# Side-chain replacements in a minibinder against an NAD(P)-binding domain-containing protein

The target is an NAD(P)-binding domain-containing protein.

Target sequence: MKNKKVLLAGATGYLGKHIAVEIQKQQYDVTILVRDKSKVPVNVANLNKIVAEVTKPKTLNGLMNNFEVVISTIGITKQKDGLSYMDVDYQGNLNLLNEAKKAGVKKFIYVSALNADKLTHLKMCHAKELFVQELKKSGLDYCVIRPNGFFSDMAEFLKMAKKGKAELFGGGNYTMNPIHGADLAEICVYAIDGIEKTIELGGPEVLTHNEMVELAFSTLNKKVKVSYMPEWMRKMILWFARSFSSSQKYGPMEFFFTVLSMDMVAPKYGTHTLRAYFDQQKKC

Starting binder: DVDLRKLPPDELLEIYRRAMLPVVYDYIAGTDDPEVIRRAFEWYDKSIEIVRALAEYFKELDS

Predicted structure:
């Protein structure tokens, strides 16, 4: 058994669940930080739990005593709680970092996003990268992990195929290498004992958007039907969302409309393929 | 100033229509091809449908 005690914040999210499984597989002593014990997924229900709310710093007092490593995947969800990216992605993680510093935590691992440091005009990326600046100044050892898009997000192409028509930006020739949460989790856990300050990664396959759509339709035994949204329409829809909504509502759309209109390629990692993932998801 | 985020969806759509129409005309200004012009207005109409759905969705999130 490895001696390091690890605190995992964000364990109930998509990536957090995979990290919790991988930490246990590698025999680390893991405790998960949750807001509500009754909402813990079954596959991690056996783990030691600490109840706290990262946006309420008083709930964090003293909770990191005896932990050596913190892994945070904390970020905003589409919840109706009124919290902004600055409240959650920045301040929530900063509250965790400040408690980690007081408790003498040795390493803080944070999951940001690929190219977030180059896309700081986007609300989500701005908040994440402001936190990364605080992490780098903290005096703690750290690793910032910058993953490409998740297979779970690529399920949107499967949804479009189920409806019979996909809509893509440009000519559908932008490329990316999406990553499975289990493969990404391997790198998140590697970072516990790793020396890298930043890790960028994507999955093993670089695909065009057209190829991902073709794969989704093929998985369903349907004839490919795709249309291509003009750039002026993409820009005007973004303008509308930004002008008439708050950042927590439009932030995910802002991010995805931007990254799906550019190439997003990172160093390859892992063995899971998108076809296998779509085959598994089509039964849902 | 009026908080535009609190306007009803129909008023937001009118603002969008008025902002978007010059963009469409600028886009087609360089062509006499009737198919390009027809397709541009098809996308304009579709963008209005998308924006209406977004406006209603954003209002639902406030509830």
């Amino acid at each position: 058994m490895k001696n390091k005690k690890v605190l995992l914040a964000g364990a109930t999210g998509y990536l957090g669940k995979h990290i919790a499984v991988e930490i246990q597989k590698q025999q680390y002593d893991v405790t998960i930080l949750v807001r509500d014990k009754s909402k813990v997924p079954v596959n991690v229900a056996n783990l030691n739990k600490i109840v706290a709310e990262v946006t309420k710093p008083k709930t964090l007092n003293g909770l990191m005593n005896n932990f050596e490593v913190v892994i945070s995947t904390i970020g905003i969800t589409k919840q109706k709680d009124g919290l902004s990216y600055m409240d959650v992605d920045y301040q929530g993680n900063l509250n965790l970092l400040n408690e980690a510093k007081k408790a003498g935590v040795k390493k803080f691992i944070y999951v940001s996003a690929l190219n977030a440091d180059k896309l700081t005009h986007l609300k989500m990326c701005h908040a994440k990268e402001l936190f990364v600046q605080e992490l780098k100044k903290s005096g703690l050892d750290y690793c910032v992990i910058r993953p490409n898009g998740f297979f779970s997000d690529m399920a949107e192409f499967l949804k479009m195929a189920k409806k019979g028509k996909a809509e893509l930006f440009g000519g559908g020739n932008y490329t990316m290498n999406p990553i499975h949460g289990a493969d990404l989790a391997e790198i998140c856990v590697y970072a516990i004992d790793g020396i890298e300050k930043t890790i960028e990664l994507g999955g093993p396959e670089v695909l065009t958007h057209n190829e991902m759509v073709e794969l989704a339709f093929s998985t369903l035994n349907k004839k490919v039907k795709v249309s291509y949204m003009p750039e002026w329409m993409r820009k005007m829809i973004l303008w509308f969302a930004r002008s008439f909504s708050s950042s927590q509502k439009y932030g995910p759309m802002e991010f995805f409309f931007t990254v799906l209109s550019m190439d997003m390629v990172a160093p390859k990692y892992g063995t899971h393929t998108l076809r296998a993932y779509f085959d598994q998801q089509k039964k849902c | 100033d009026v908080d535009l985020r609190k306007l009803p969806p129909d008023e937001l759509l009118e603002i969008y229509r008025r902002a978007m129409l010059p963009v469409v005309y600028d886009y087609i200004a360089g062509t006499d091809d009737p198919e390009v012009i027809r397709r541009a207005f098809e996308w304009y109409d579709k963008s209005i449908e998308i924006v209406r759905a977004l406006a209603e969705y954003f209002k639902e999130l406030d509830s």

All structures and binding outcomes here are computed predictions, with no measurements behind them.

1. The first candidate carries V23->R in the binder's first helix, where valine rests against target W232 and M236. The replacement is predicted to be affinity-reducing, so the starting binder remains the template. No reliable bound arrangement emerges, probably because a long, charged side chain suits this nonpolar patch poorly.

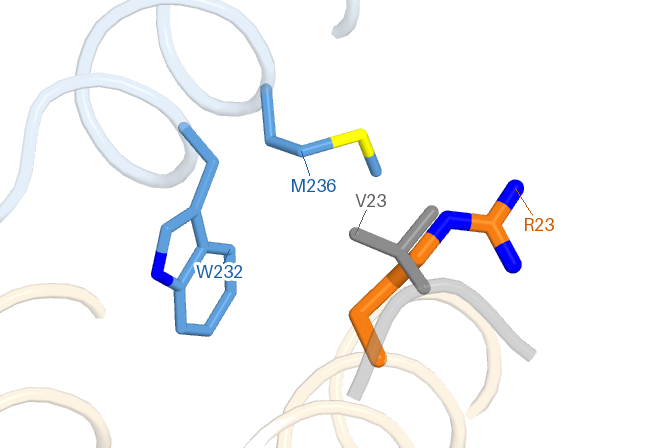
Binder V23->R beside target W232 and M236, with the old side chain gray, the new one orange and target residues blue. Here and below, any dashes link polar atoms that lie close in one sampled model; the description keeps to bonds found in a majority of the models.

2. F58->W enlarges a ring in the binder's second helix that touches target A241, S245 and K249, at a position that also makes a backbone hydrogen bond to K249. Interaction is predicted to be favoured, and this candidate becomes the template. W58 keeps those neighbours and adds target F240, although the hydrogen bond disappears and binder A55 loses contact with F240. The broader ring plausibly repays these losses by covering more nonpolar surface.

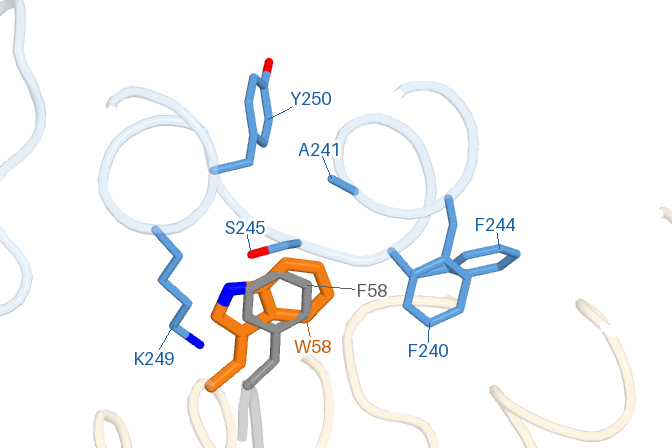
Binder F58->W among target F240, A241, F244, S245, K249 and Y250.

3. I15->Y alters a first-helix residue that lies against target F244. For predicted binding, the replacement is strongly detrimental, and the template keeps I15. The complex cannot be modelled with confidence; tyrosine may be too bulky for the space isoleucine fills.

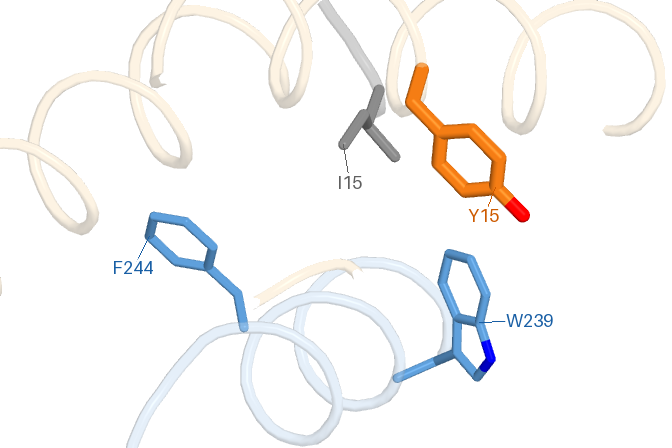
Binder I15->Y near target W239 and F244.

4. W43->F shrinks a second-helix ring that contacts target P230, W232 and M233. The complex is expected to form much less readily, so W43 stays. The candidate has no dependable placement on the target. Since phenylalanine is also aromatic, the size and shape of tryptophan's double ring probably matter here.

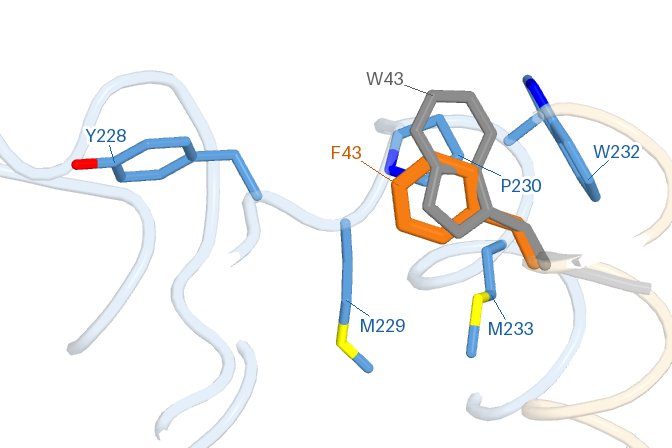
Binder W43->F, laid onto the template's pose, with target Y228, M229, P230, W232 and M233.

5. This candidate combines K46->L and Y57->N in the second helix. K46 forms a salt bridge with target E167 and leans on M233, while Y57 only grazes target K78. The pair is predicted to be strongly affinity-reducing and is dropped. No convincing complex results. Loss of the salt bridge is a likely cause, but the effects of the two replacements cannot be separated.

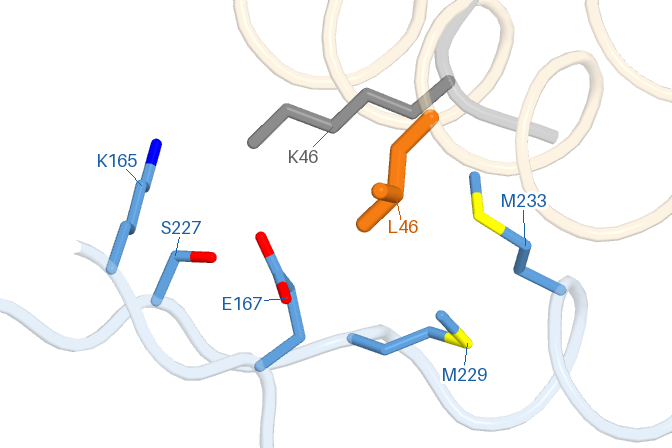
Binder K46->L near target K165, E167, S227, M229 and M233.

6. R5->K exchanges one positive side chain for another in a binder loop that meets target F244 and S245. Interaction is predicted to be essentially unaffected, and the template keeps R5. Lysine reaches the same two residues, suggesting that arginine's particular head group is not needed.

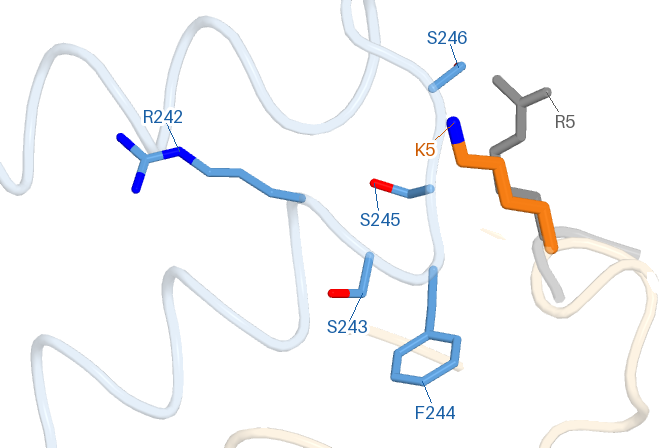
Binder R5->K alongside target R242 through S246.

7. L54->F puts a ring where the second helix meets target M253. In the prediction, this is highly detrimental to binding, and L54 is retained. The bound position becomes uncertain, perhaps because the larger, rigid side chain crowds a spot where leucine fits.

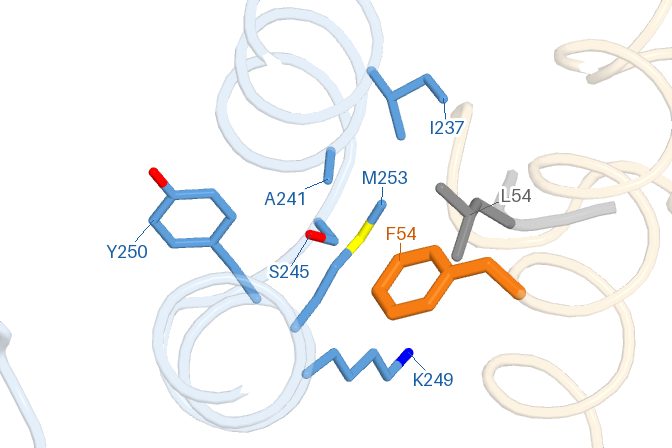
Binder L54->F amid target I237, A241, S245, K249, Y250 and M253.

8. L61->A shortens a residue near the end of the second helix that contacts target K80 and K249. The complex is expected to form less readily, so the template is unchanged. Alanine only brushes K249 and no longer reaches K80. Leucine probably helps by covering the hydrocarbon stems of these lysines.

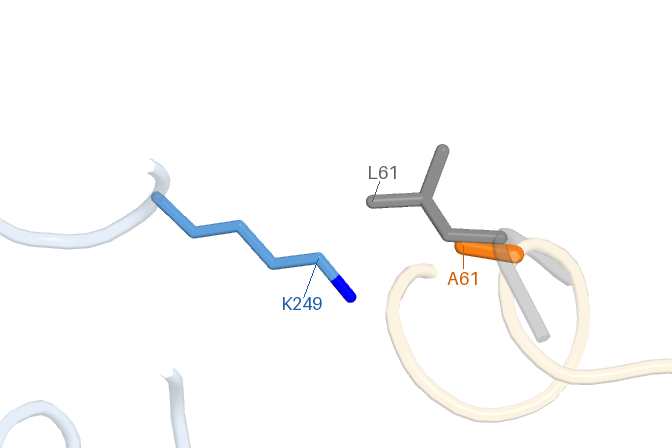
Binder L61->A beside target K249, with the old binder laid onto the new pose.

9. L12->M changes a first-helix residue that sits against target F240 and F244. The replacement is predicted to be strongly affinity-enhancing and enters the template. Methionine touches the same two rings, but contacts shift elsewhere: binder L4 gains target S243, binder Y16 gains target W239, and binder A55 regains target F240, while binder L61 loses target K249. A flexible side chain without leucine's fork may let the surrounding interface settle more closely.

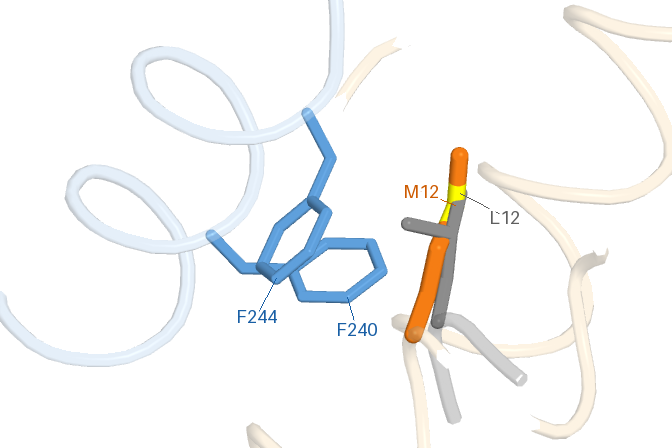
Binder L12->M against target F240 and F244.

10. E60->D shortens an acidic second-helix residue that has only marginal contact with target K80. The modelled interaction is about the same, and E60 stays. Aspartate is just as loosely engaged with K80, consistent with a peripheral position that contributes little.

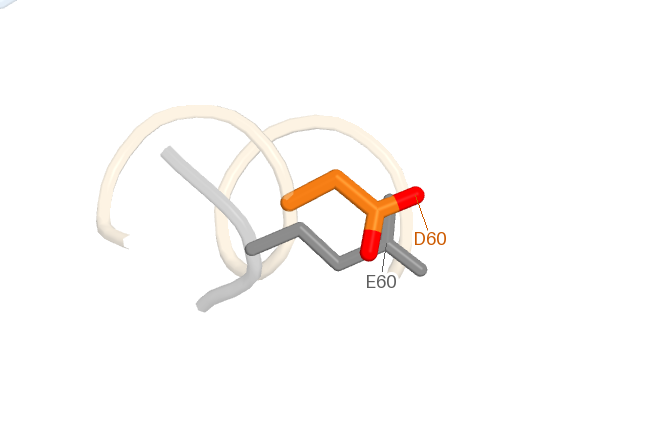
Binder E60->D, with no target residue close enough to be drawn.

11. This candidate pairs M20->A in the first helix with E42->R in the second. M20 touches target M236, whereas E42 has no persistent partner on the target. Together they are beneficial for predicted binding, and both join the template. A20 still touches M236 and R42 finds no steady partner, so the contacts do not explain the gain, and neither replacement can take the credit alone.

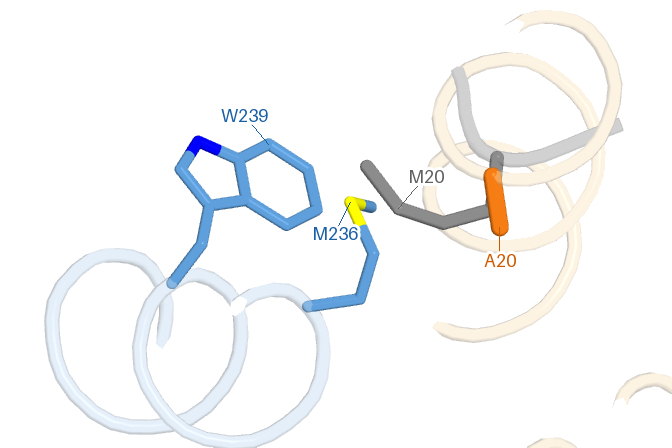
Binder M20->A near target M236 and W239.

12. W58->R replaces the binder ring that now spans target F240, A241, F244, S245 and K249. The complex is predicted to form less readily, and W58 is kept. R58 contacts only K249, with a backbone hydrogen bond to it; meanwhile, target F240 gains binder L54 and loses binder A55. Both phenylalanine and arginine allow that hydrogen bond yet rank below tryptophan, which suggests that broad packing matters more here.

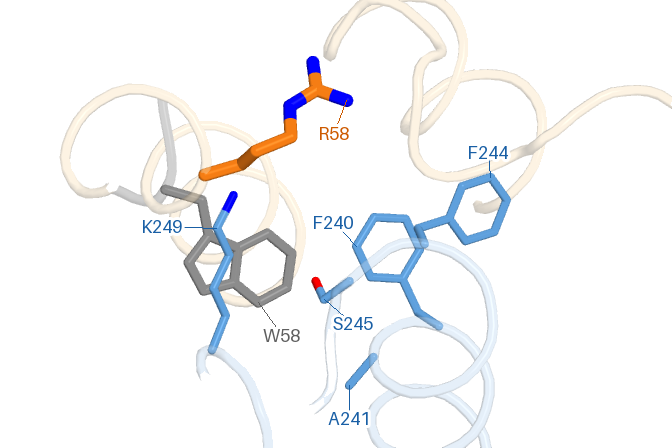
Binder W58->R among target F240, A241, F244, S245 and K249.

13. M12->Q introduces a polar amide where methionine meets target F240 and F244. The replacement is computed to be roughly affinity-neutral, so the template retains M12. Glutamine keeps both contacts, though binder L4 loses target S243. With leucine well behind methionine and glutamine about level, reach and flexibility seem more important at this position than hydrophobicity alone.

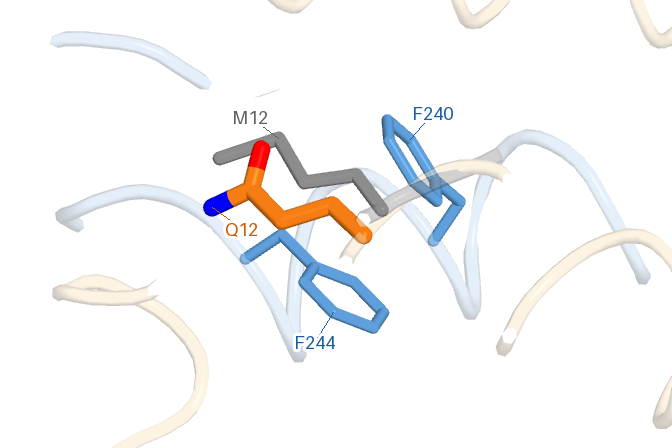
Binder M12->Q against target F240 and F244.

14. V51->A trims a second-helix residue in contact with target F240. Interaction is expected to be largely unaffected, and V51 stays. Alanine still touches F240, while binder A55 loses that ring and binder L61 recovers target K249. Valine's extra bulk appears dispensable, perhaps because other binder residues also cover F240.

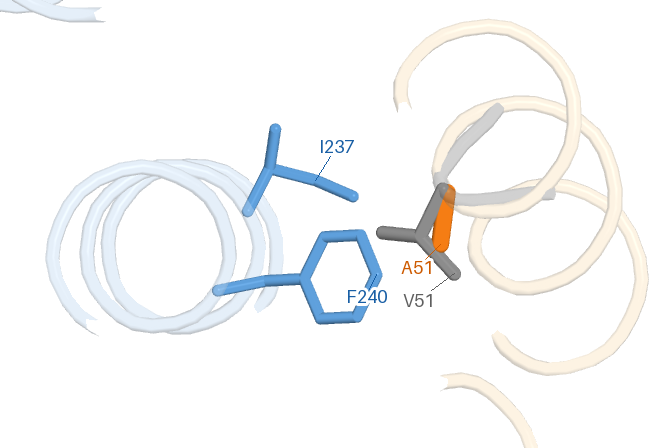
Binder V51->A near target I237 and F240.

15. Y44->F and E60->R come together in the second helix, where Y44 skims target W232 and E60 scarcely reaches target K80. As far as predicted binding goes, the pair is neutral, and neither is carried forward. F44 still only skims W232, and R60 has no lasting target contact. Both positions probably lie too far toward the edge of the interface to matter much.

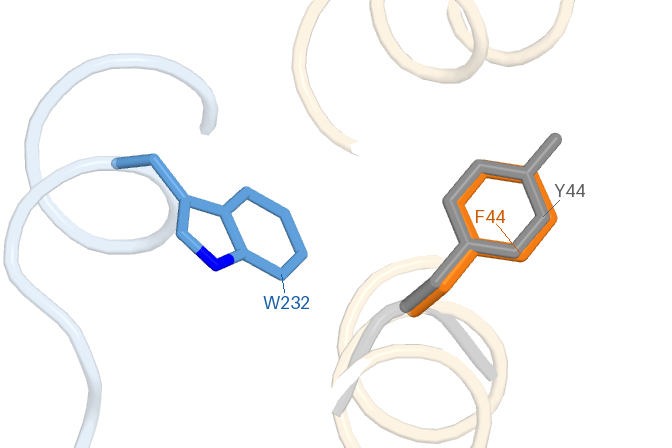
Binder Y44->F beside target W232.

The best design overall is candidate 11, which carries L12->M, M20->A, E42->R and F58->W. Its predicted binding is far better than that of the starting binder, and its interface is modelled with confidence.

Final binder: DVDLRKLPPDEMLEIYRRAALPVVYDYIAGTDDPEVIRRAFRWYDKSIEIVRALAEYWKELDS

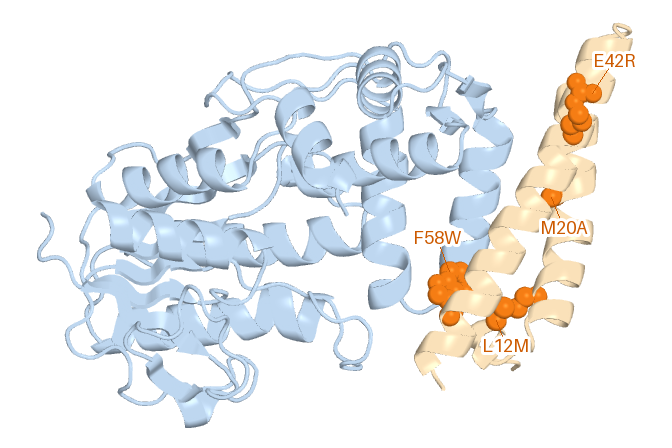
The whole final complex, with the target pale blue, the binder pale orange and the side chains that differ from the start as orange spheres.

The predictions favour a binder whose two helices cover the target's nonpolar helical surface from W232 to F244 with closely fitted side chains. Tryptophan is preferred at two binder positions: 43, against target S227 through P230, W232 and M233, and 58, against target F240, A241, F244, S245 and K249. Binder position 12 does best with a long, flexible side chain, methionine or glutamine, against target F240 and F244. The binder's aliphatic I15, V23, L54 and L61 are worth keeping. So, probably, is K46 opposite target E167, although it is tested only together with Y57. Binder A20 and R42 are supported only as a pair.

The binder tolerates lysine at 5, alanine at 51, aspartate at 60, and phenylalanine at 44 combined with arginine at 60, all without predicted gain. The changes the predictions disfavour are bulky rings at 15 or 54, arginine at 23 or 58, a smaller ring at 43 or 58, and cutting 61 back to alanine.